Mutating a minibinder against a gammaproteobacterial solute-binding protein

The target is a solute-binding protein family 3/N-terminal domain-containing protein from Gammaproteobacteria.

Target sequence: MTVPPDMDTPSFESTPYVYYQNGAAVLESTNIKPYHLRYLKGLRVVSFAGASQLLGIESHIESFASYSEFADQRIHSRMLFLNRVDVVLADGLIFAEINHRLRADRTYADKADLHQKVMFIPIFAPTPYRASFRKKEHRDAFNACFSELEAEGVVRAINVRHIEKYRDTVGYGYLGY

Starting binder: MTDEELEEYLEDQPIITRAIIKLFKKNGLKNYFISPGNPNPKFYFELEESQFKNFLKDLRKVLRKLEKEEE

The predicted pose of the binder on its target:
Amino acid sequence: MTVPPDMDTPSFESTPYVYYQNGAAVLESTNIKPYHLRYLKGLRVVSFAGASQLLGIESHIESFASYSEFADQRIHSRMLFLNRVDVVLADGLIFAEINHRLRADRTYADKADLHQKVMFIPIFAPTPYRASFRKKEHRDAFNACFSELEAEGVVRAINVRHIEKYRDTVGYGYLGY
Amino acid sequence: MTDEELEEYLEDQPIITRAIIKLFKKNGLKNYFISPGNPNPKFYFELEESQFKNFLKDLRKVLRKLEKEEE
């Protein structure tokens, strides 16, 4: 990623092209029931870089037993499986994909049981991601193209397939699928 | 961020995110920004007119291909 564009330069934001479903992931064996943000009080929590602002949790952080943010989300999964934290706050599909890759990567497999059962609860509202364009005409053309693909069911089919691949991790609440 | 860092970031992203960002890069993306700490995260990009036309053509092809894949 590059430095943010100059604020004096106009940009034109698209409609959302993807939604992320952030939530709380815990080991099932701990019996932690993270159905709401207030239930994280007293827990050791880790999340991705910038999560506190993105998820709007700044006022809750002091109530956690610990809170850390890391850009490398493989650290979060390792900390969870090693019982170094109680809760990971992350997008459910990103978290599931990372765990899948960690299980295949022999450099990470030696120190923790990476197959422990995880429960994921989507406690945050979906986060829309948009594209910003220098030219209004480009934004409008992107929106029209993507809207056509949405109307054809192309976008939904891709999303459903990805969610089904990781149903065991993300459950039935990921983006309401 | 470097190209290597972007590829590492994309590796774990949703399929549609990966496809769209890779298409931007393929078509000569010069400027982009991901703002993960912002409540309205977005990618910024700037393409020449011919590059943008190619991007849209490829977007349609790539997403329709992904729709039909079983993986």

All structures and outcomes here are computed by a prediction model, and real binding may differ.

The first mutant, E11I with F52Y, comes out behind the starting baseline in the prediction. In the binder's first helix, Ile11 trades a salt bridge to the target's Arg101 for packing and a backbone hydrogen bond. In the third helix, Tyr52 still lies against the target's Phe133 and His138 and adds hydrogen bonds to its backbone, but leaves Ala141. A hydroxyl may suit this largely nonpolar patch poorly, though either mutation could be responsible.

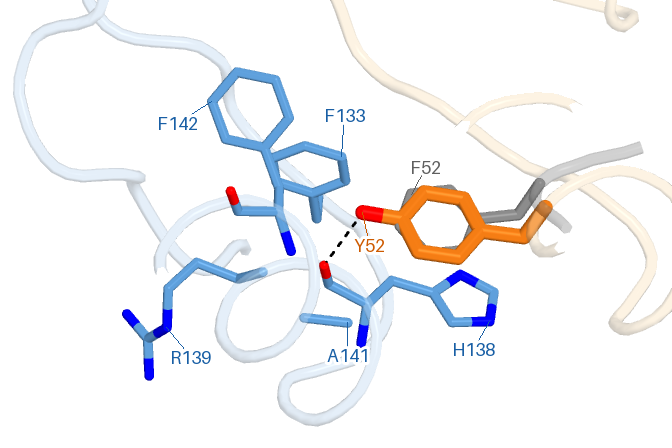
F52Y beside the target's Phe133, His138, Ala141 and Phe142, with the old side chain gray, the new one orange and target residues blue. Only one of the repeated predictions is pictured each time, with dashes for its possible hydrogen bonds; the text goes by what most predictions agree on, which may be fewer bonds.

Combining the loop mutations P39D, E46M and E71G is predicted to be harmful. Met46 still rests on the target's Arg134 but cannot form the glutamate's salt bridge, a plausible cost. Binder positions 39 and 71 hardly reach the target before or after.

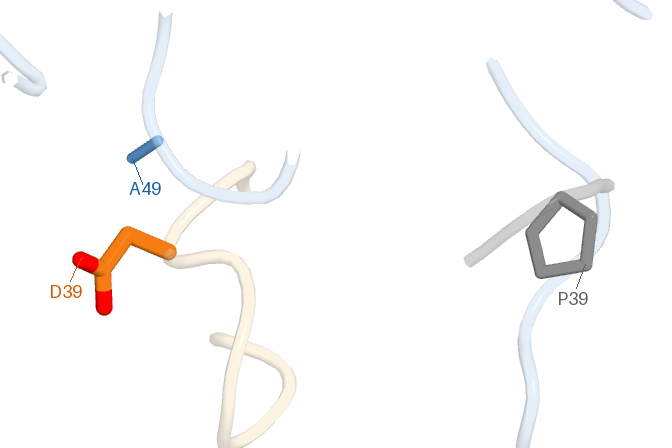
P39D near the target's Ala49, with the old binder superimposed on the new pose.

I15F, L59R and E69Q together score far below the baseline. No reliable pose emerges, so only the old contacts offer clues. The binder's Ile15, opening the second helix, sits on the target's Ile158 and His162, while its Leu59 sits on Phe142 and Cys145, and its Glu69 makes a backbone hydrogen bond to Arg161. Putting a charge in the hydrophobic site at 59 is my main suspect.

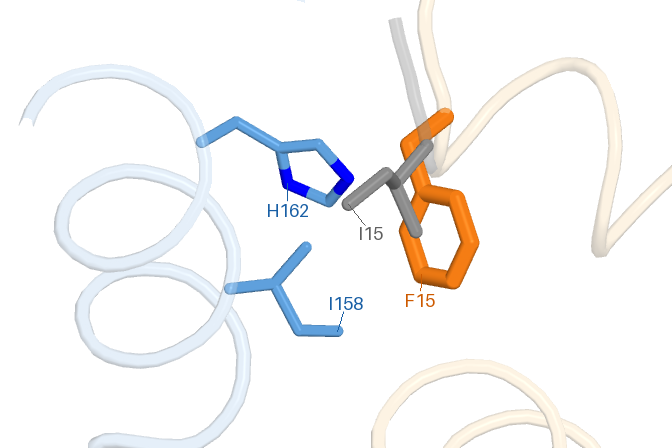
I15F with the target's Ile158 and His162.

F55Q with R64M, both in the third helix, is predicted to destabilize the complex. Polar Gln55 loses the ring's contact with the target's Phe142. Met64 reaches the target's Val154 but gives up Leu149 and a salt bridge to Glu152. Each removes a good chemical match, and both may contribute.

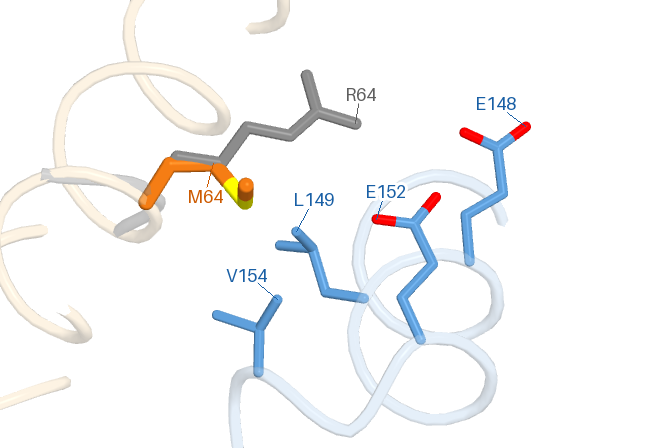
R64M among the target's Glu148, Leu149, Glu152 and Val154.

The mutant carrying Q13R, F43V and L59F scores below the baseline. Phe59 broadens its contact to include the target's Phe146 and Leu149. In the binder's loops, however, Arg13 loses the hydrogen bond to the target's Tyr20, and Val43 loses packing on Tyr17 and a backbone bond to Arg130. Those losses may outweigh any gain from the ring.

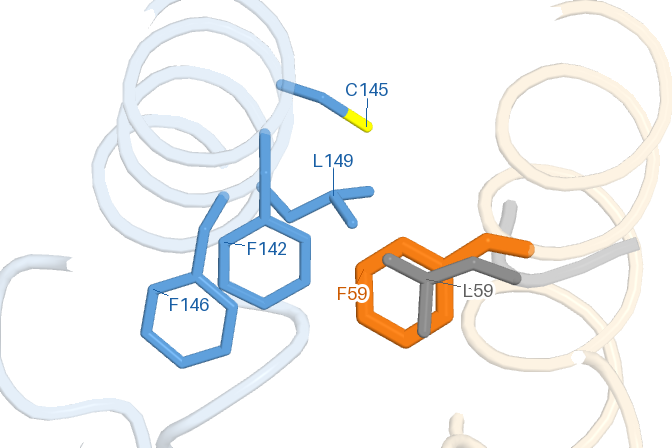
L59F against the target's Phe142, Cys145, Phe146 and Leu149.

E11K with F45Y comes out ahead in the prediction and becomes the baseline. Lys11 only grazes the target's Glu97 and Arg101, so the old salt bridge is evidently dispensable here. Tyr45, in the binder's long loop, keeps its backbone hydrogen bond to the target's Ser132 and adds another to Arg134. Extending this strand-like pairing could explain the gain, although neither mutation is tested alone.

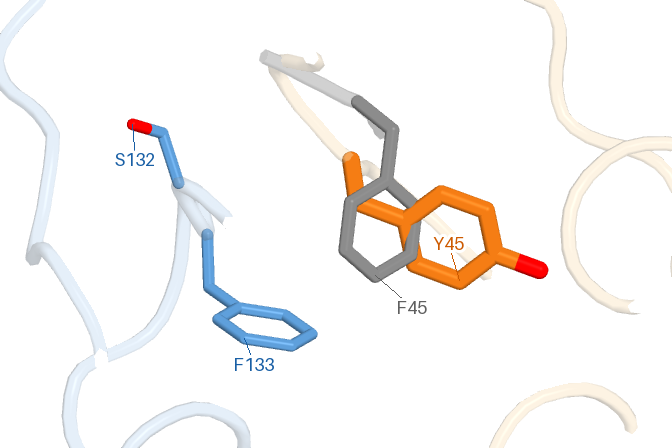
F45Y alongside the target's Ser132 and Phe133.

The prediction puts F52V with L63A behind the new baseline. Both shrink side chains on the third helix. Val52 keeps the target's His138 but loses Phe133 and Ala141, and Ala63 keeps Leu149 but loses Phe146 and Ile158. The hydrophobic interface is probably underfilled.

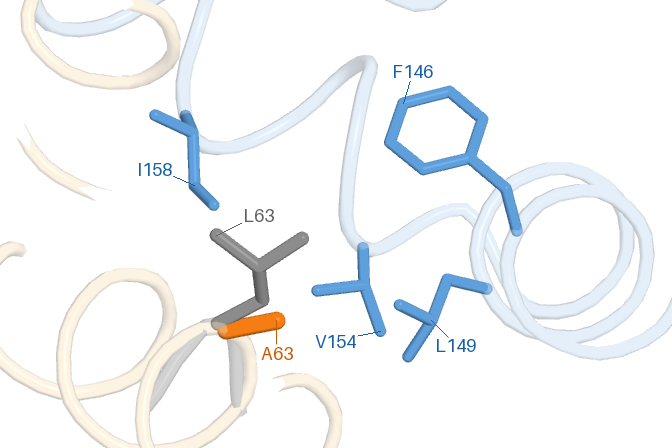
L63A facing the target's Phe146, Leu149, Val154 and Ile158.

Y32T, L47N and F52V together are predicted to be harmless, but with no gain the baseline stays. Loop positions 32 and 47 of the binder have little contact to lose, and Val52 again holds only the target's His138. Since F52V is tolerated here, L63A looks the likelier cause of the previous drop, unless these loop mutations compensate.

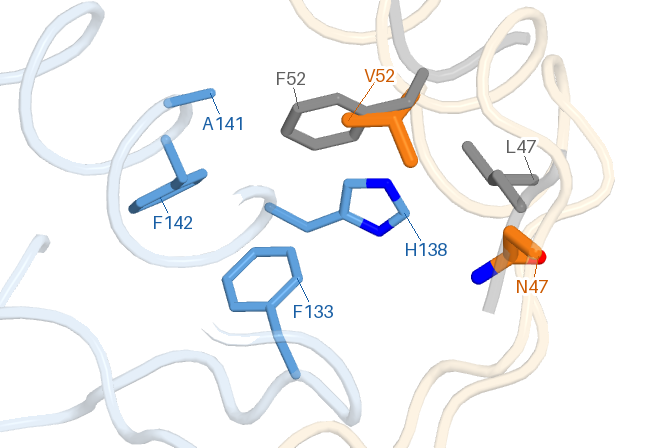
F52V and L47N with the target's Phe133, His138, Ala141 and Phe142.

P14N with T17V scores about level with the baseline and is not kept. Just before the second helix, Asn14 lies on the target's Val18 and Tyr20 as proline did. Val17 packs on the same residues in place of threonine's hydrogen bond to Tyr20, so nonpolar contact seems an acceptable substitute.

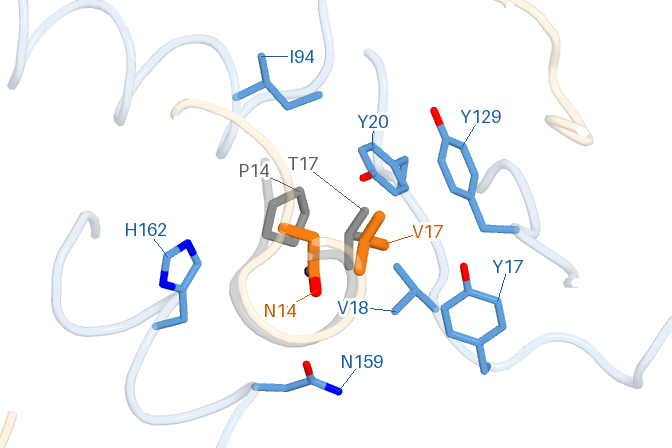
P14N and T17V near the target's Tyr17, Val18, Tyr20 and Tyr129.

Q13E, K42A and L63V are predicted to destabilize the complex strongly. Glu13 preserves the hydrogen bond to the target's Tyr20, but Ala42 loses the salt bridge to the target's own Glu13. Val63, like alanine before it, falls short of the target's Phe146 and Ile158. This again suggests that position 63 needs leucine's reach, though the charge changes may add to the damage.

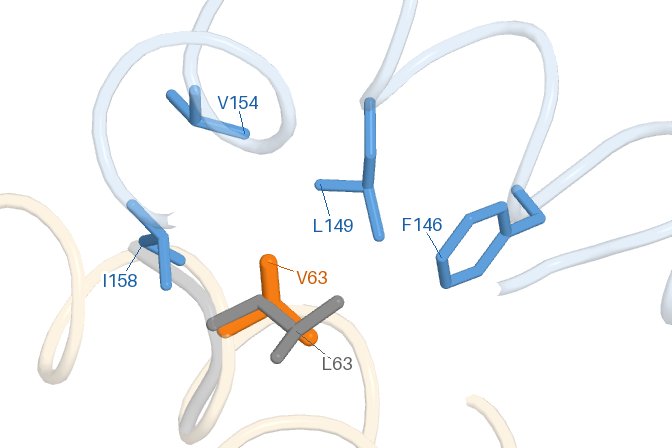
L63V facing the target's Phe146, Leu149, Val154 and Ile158.

M1A with Y32A comes out behind in the prediction. Both original residues merely brush the target's N-terminus, so their own contacts do not explain the result. Elsewhere, the binder's Phe33 and Tyr44 leave the target's Pro5 and its Lys42 loses its salt bridge, hinting at an indirect effect on the loop.

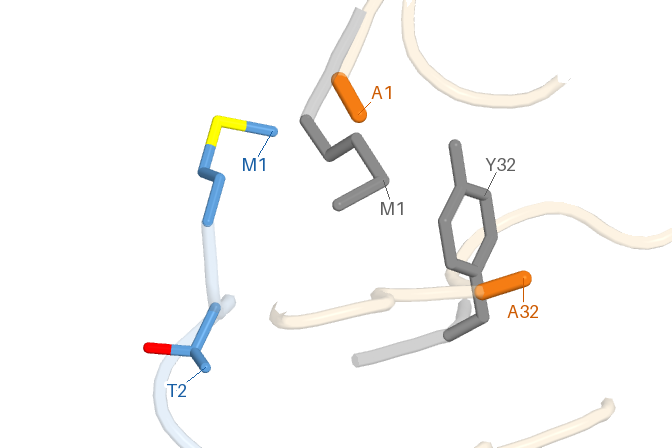
Y32A and M1A near the target's Met1 and Thr2.

The combination of L47R, L56W and E67I scores far below the baseline. Arg47 finds no steady partner, Trp56 meets the target's Ala141, Phe142 and Cys145 just as leucine did, and Ile67 adds contact with Ala157. The binder shifts, however, and its Gln13 loses the target's Tyr20 while its Ile15 leaves Ile158. Tryptophan may be too bulky for the middle of this helix contact.

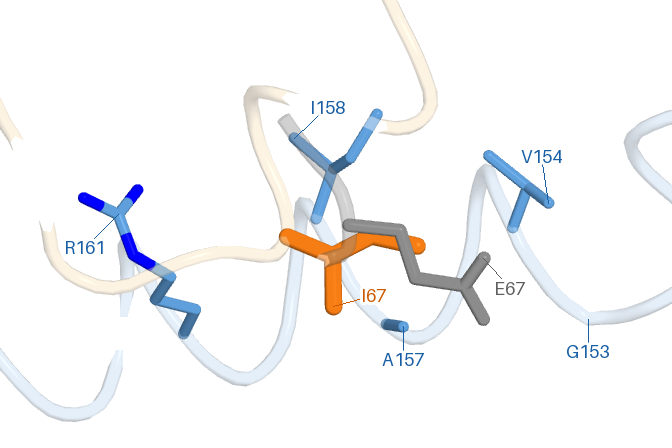
E67I beside the target's Val154, Ala157, Ile158 and Arg161.

F24L, F52L and L63H together are predicted to be very harmful. The model cannot place this mutant with confidence. In the baseline, the binder's Phe24 and Phe52 both lean on the target's Phe133, and its Leu63 fills the site at Phe146, Leu149 and Ile158. Removing both rings while putting a polar one at 63 plausibly undermines both hydrophobic patches.

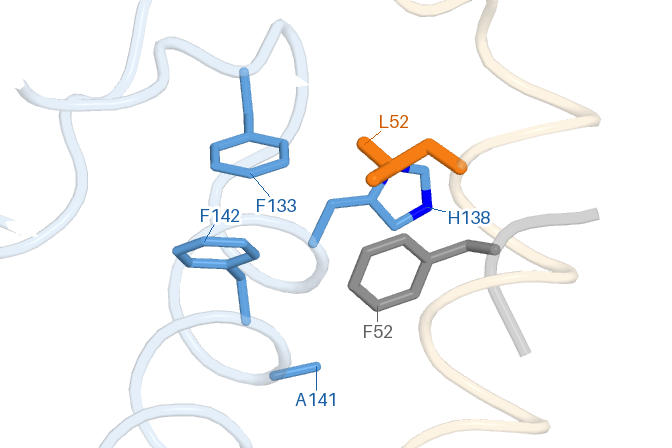
F52L with the target's Phe133, His138, Ala141 and Phe142.

I15P, Y44P and E67A score above the baseline, and all are carried forward. Pro15 keeps the target's Ile158 and His162 and sits at the start of a helix, where proline is well tolerated. Pro44 leaves the target's Pro5, keeps Ser11 and Ser132, and adds Phe133 and Arg134, perhaps also stiffening the loop beside the backbone pairing. Ala67 retains the contact with the target's Val154 and the backbone bond to Arg161. The gain cannot be assigned to any single mutation.

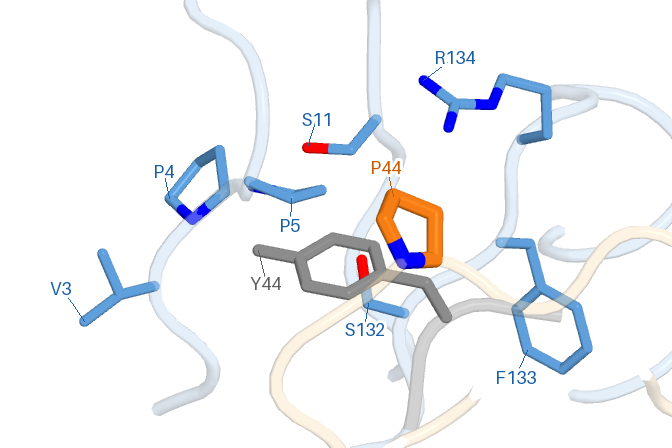
Y44P among the target's Pro5, Ser11, Ser132, Phe133 and Arg134.

T17M, F43Y and E69D make little difference to the prediction, so the baseline stands. Met17 exchanges the hydrogen bond to the target's Tyr20 for packing on Tyr17 and Tyr129, echoing the tolerance of valine here. Tyr43 loses contact with the target's Pro5. Asp69 keeps the hydrogen bond to the target's Arg161, as expected for a bond made through the backbone.

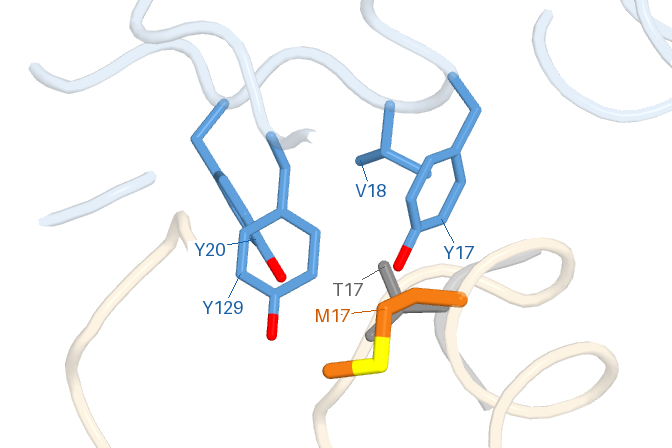
T17M near the target's Tyr17, Val18, Tyr20 and Tyr129.

E8L with A67K is predicted to be neutral and is set aside. In the first helix, Leu8 drops a salt bridge to the target's Arg101 and finds no replacement. Lys67 packs on the target's Val154 and Ala157 but loses the backbone bond to Arg161. These peripheral contacts may matter little, or their changes may cancel.

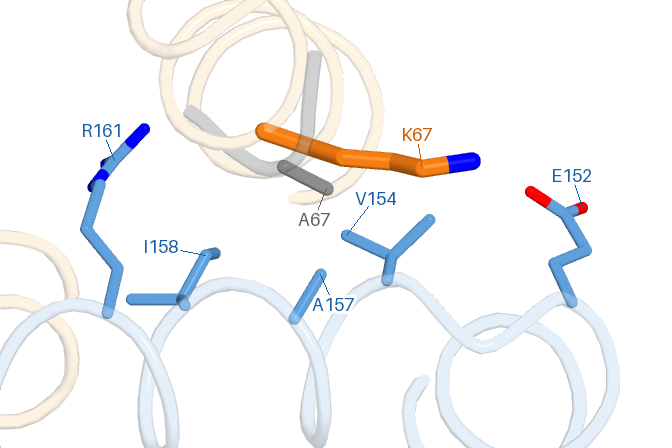
A67K beside the target's Glu152, Val154, Ala157, Ile158 and Arg161.

The best design overall carries E11K, I15P, Y44P, F45Y and E67A. It scores above the starting binder and has a confidently predicted interface.

Final binder: MTDEELEEYLKDQPPITRAIIKLFKKNGLKNYFISPGNPNPKFPYELEESQFKNFLKDLRKVLRKLAKEEE

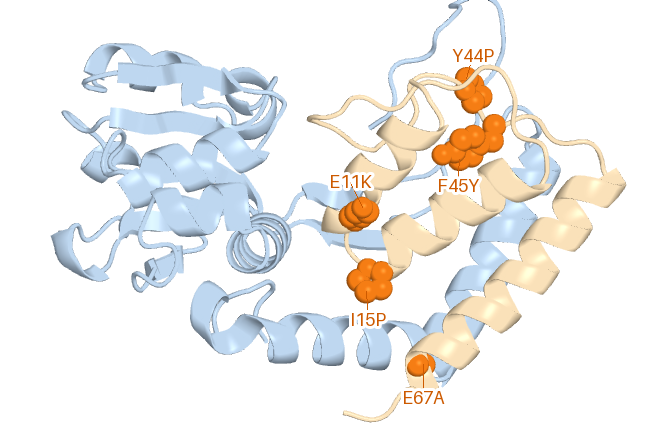
The final complex, with the target pale blue, the binder pale orange and the mutated side chains as orange spheres.

The predictions favor a hydrophobic binder face against the target's helical surface from Ala141 to Ile158. Ile16, Phe55, Leu56, Leu59 and Leu63 of the binder supply it, with Phe24 and Phe52 covering the target's neighboring Phe133. The case for leucine is strongest at 63, where every mutant with a shorter or polar side chain falls behind, while 52 can accept valine in at least one setting. Polar or charged residues at 55 and 59, and tryptophan at 56, also appear only in mutants that lose.

The predictions also favor a binder loop that pairs its backbone with the target's Ser132 and Arg134, with proline at 44 and tyrosine at 45, and they accept proline at the helix start at 15. Around the edge, the best design matches charges: its Asp12 meets the target's Arg101, its Glu49 meets Lys135, and its Arg60 and Arg64 meet Glu148 and Glu152. Its Gln13 hydrogen-bonds to the target's Tyr20, while binder positions 8, 14, 17, 67 and 69 look more forgiving. Because the mutations always come in groups, these preferences are inferences, but together they argue against hollowing out, overfilling or charging the hydrophobic center.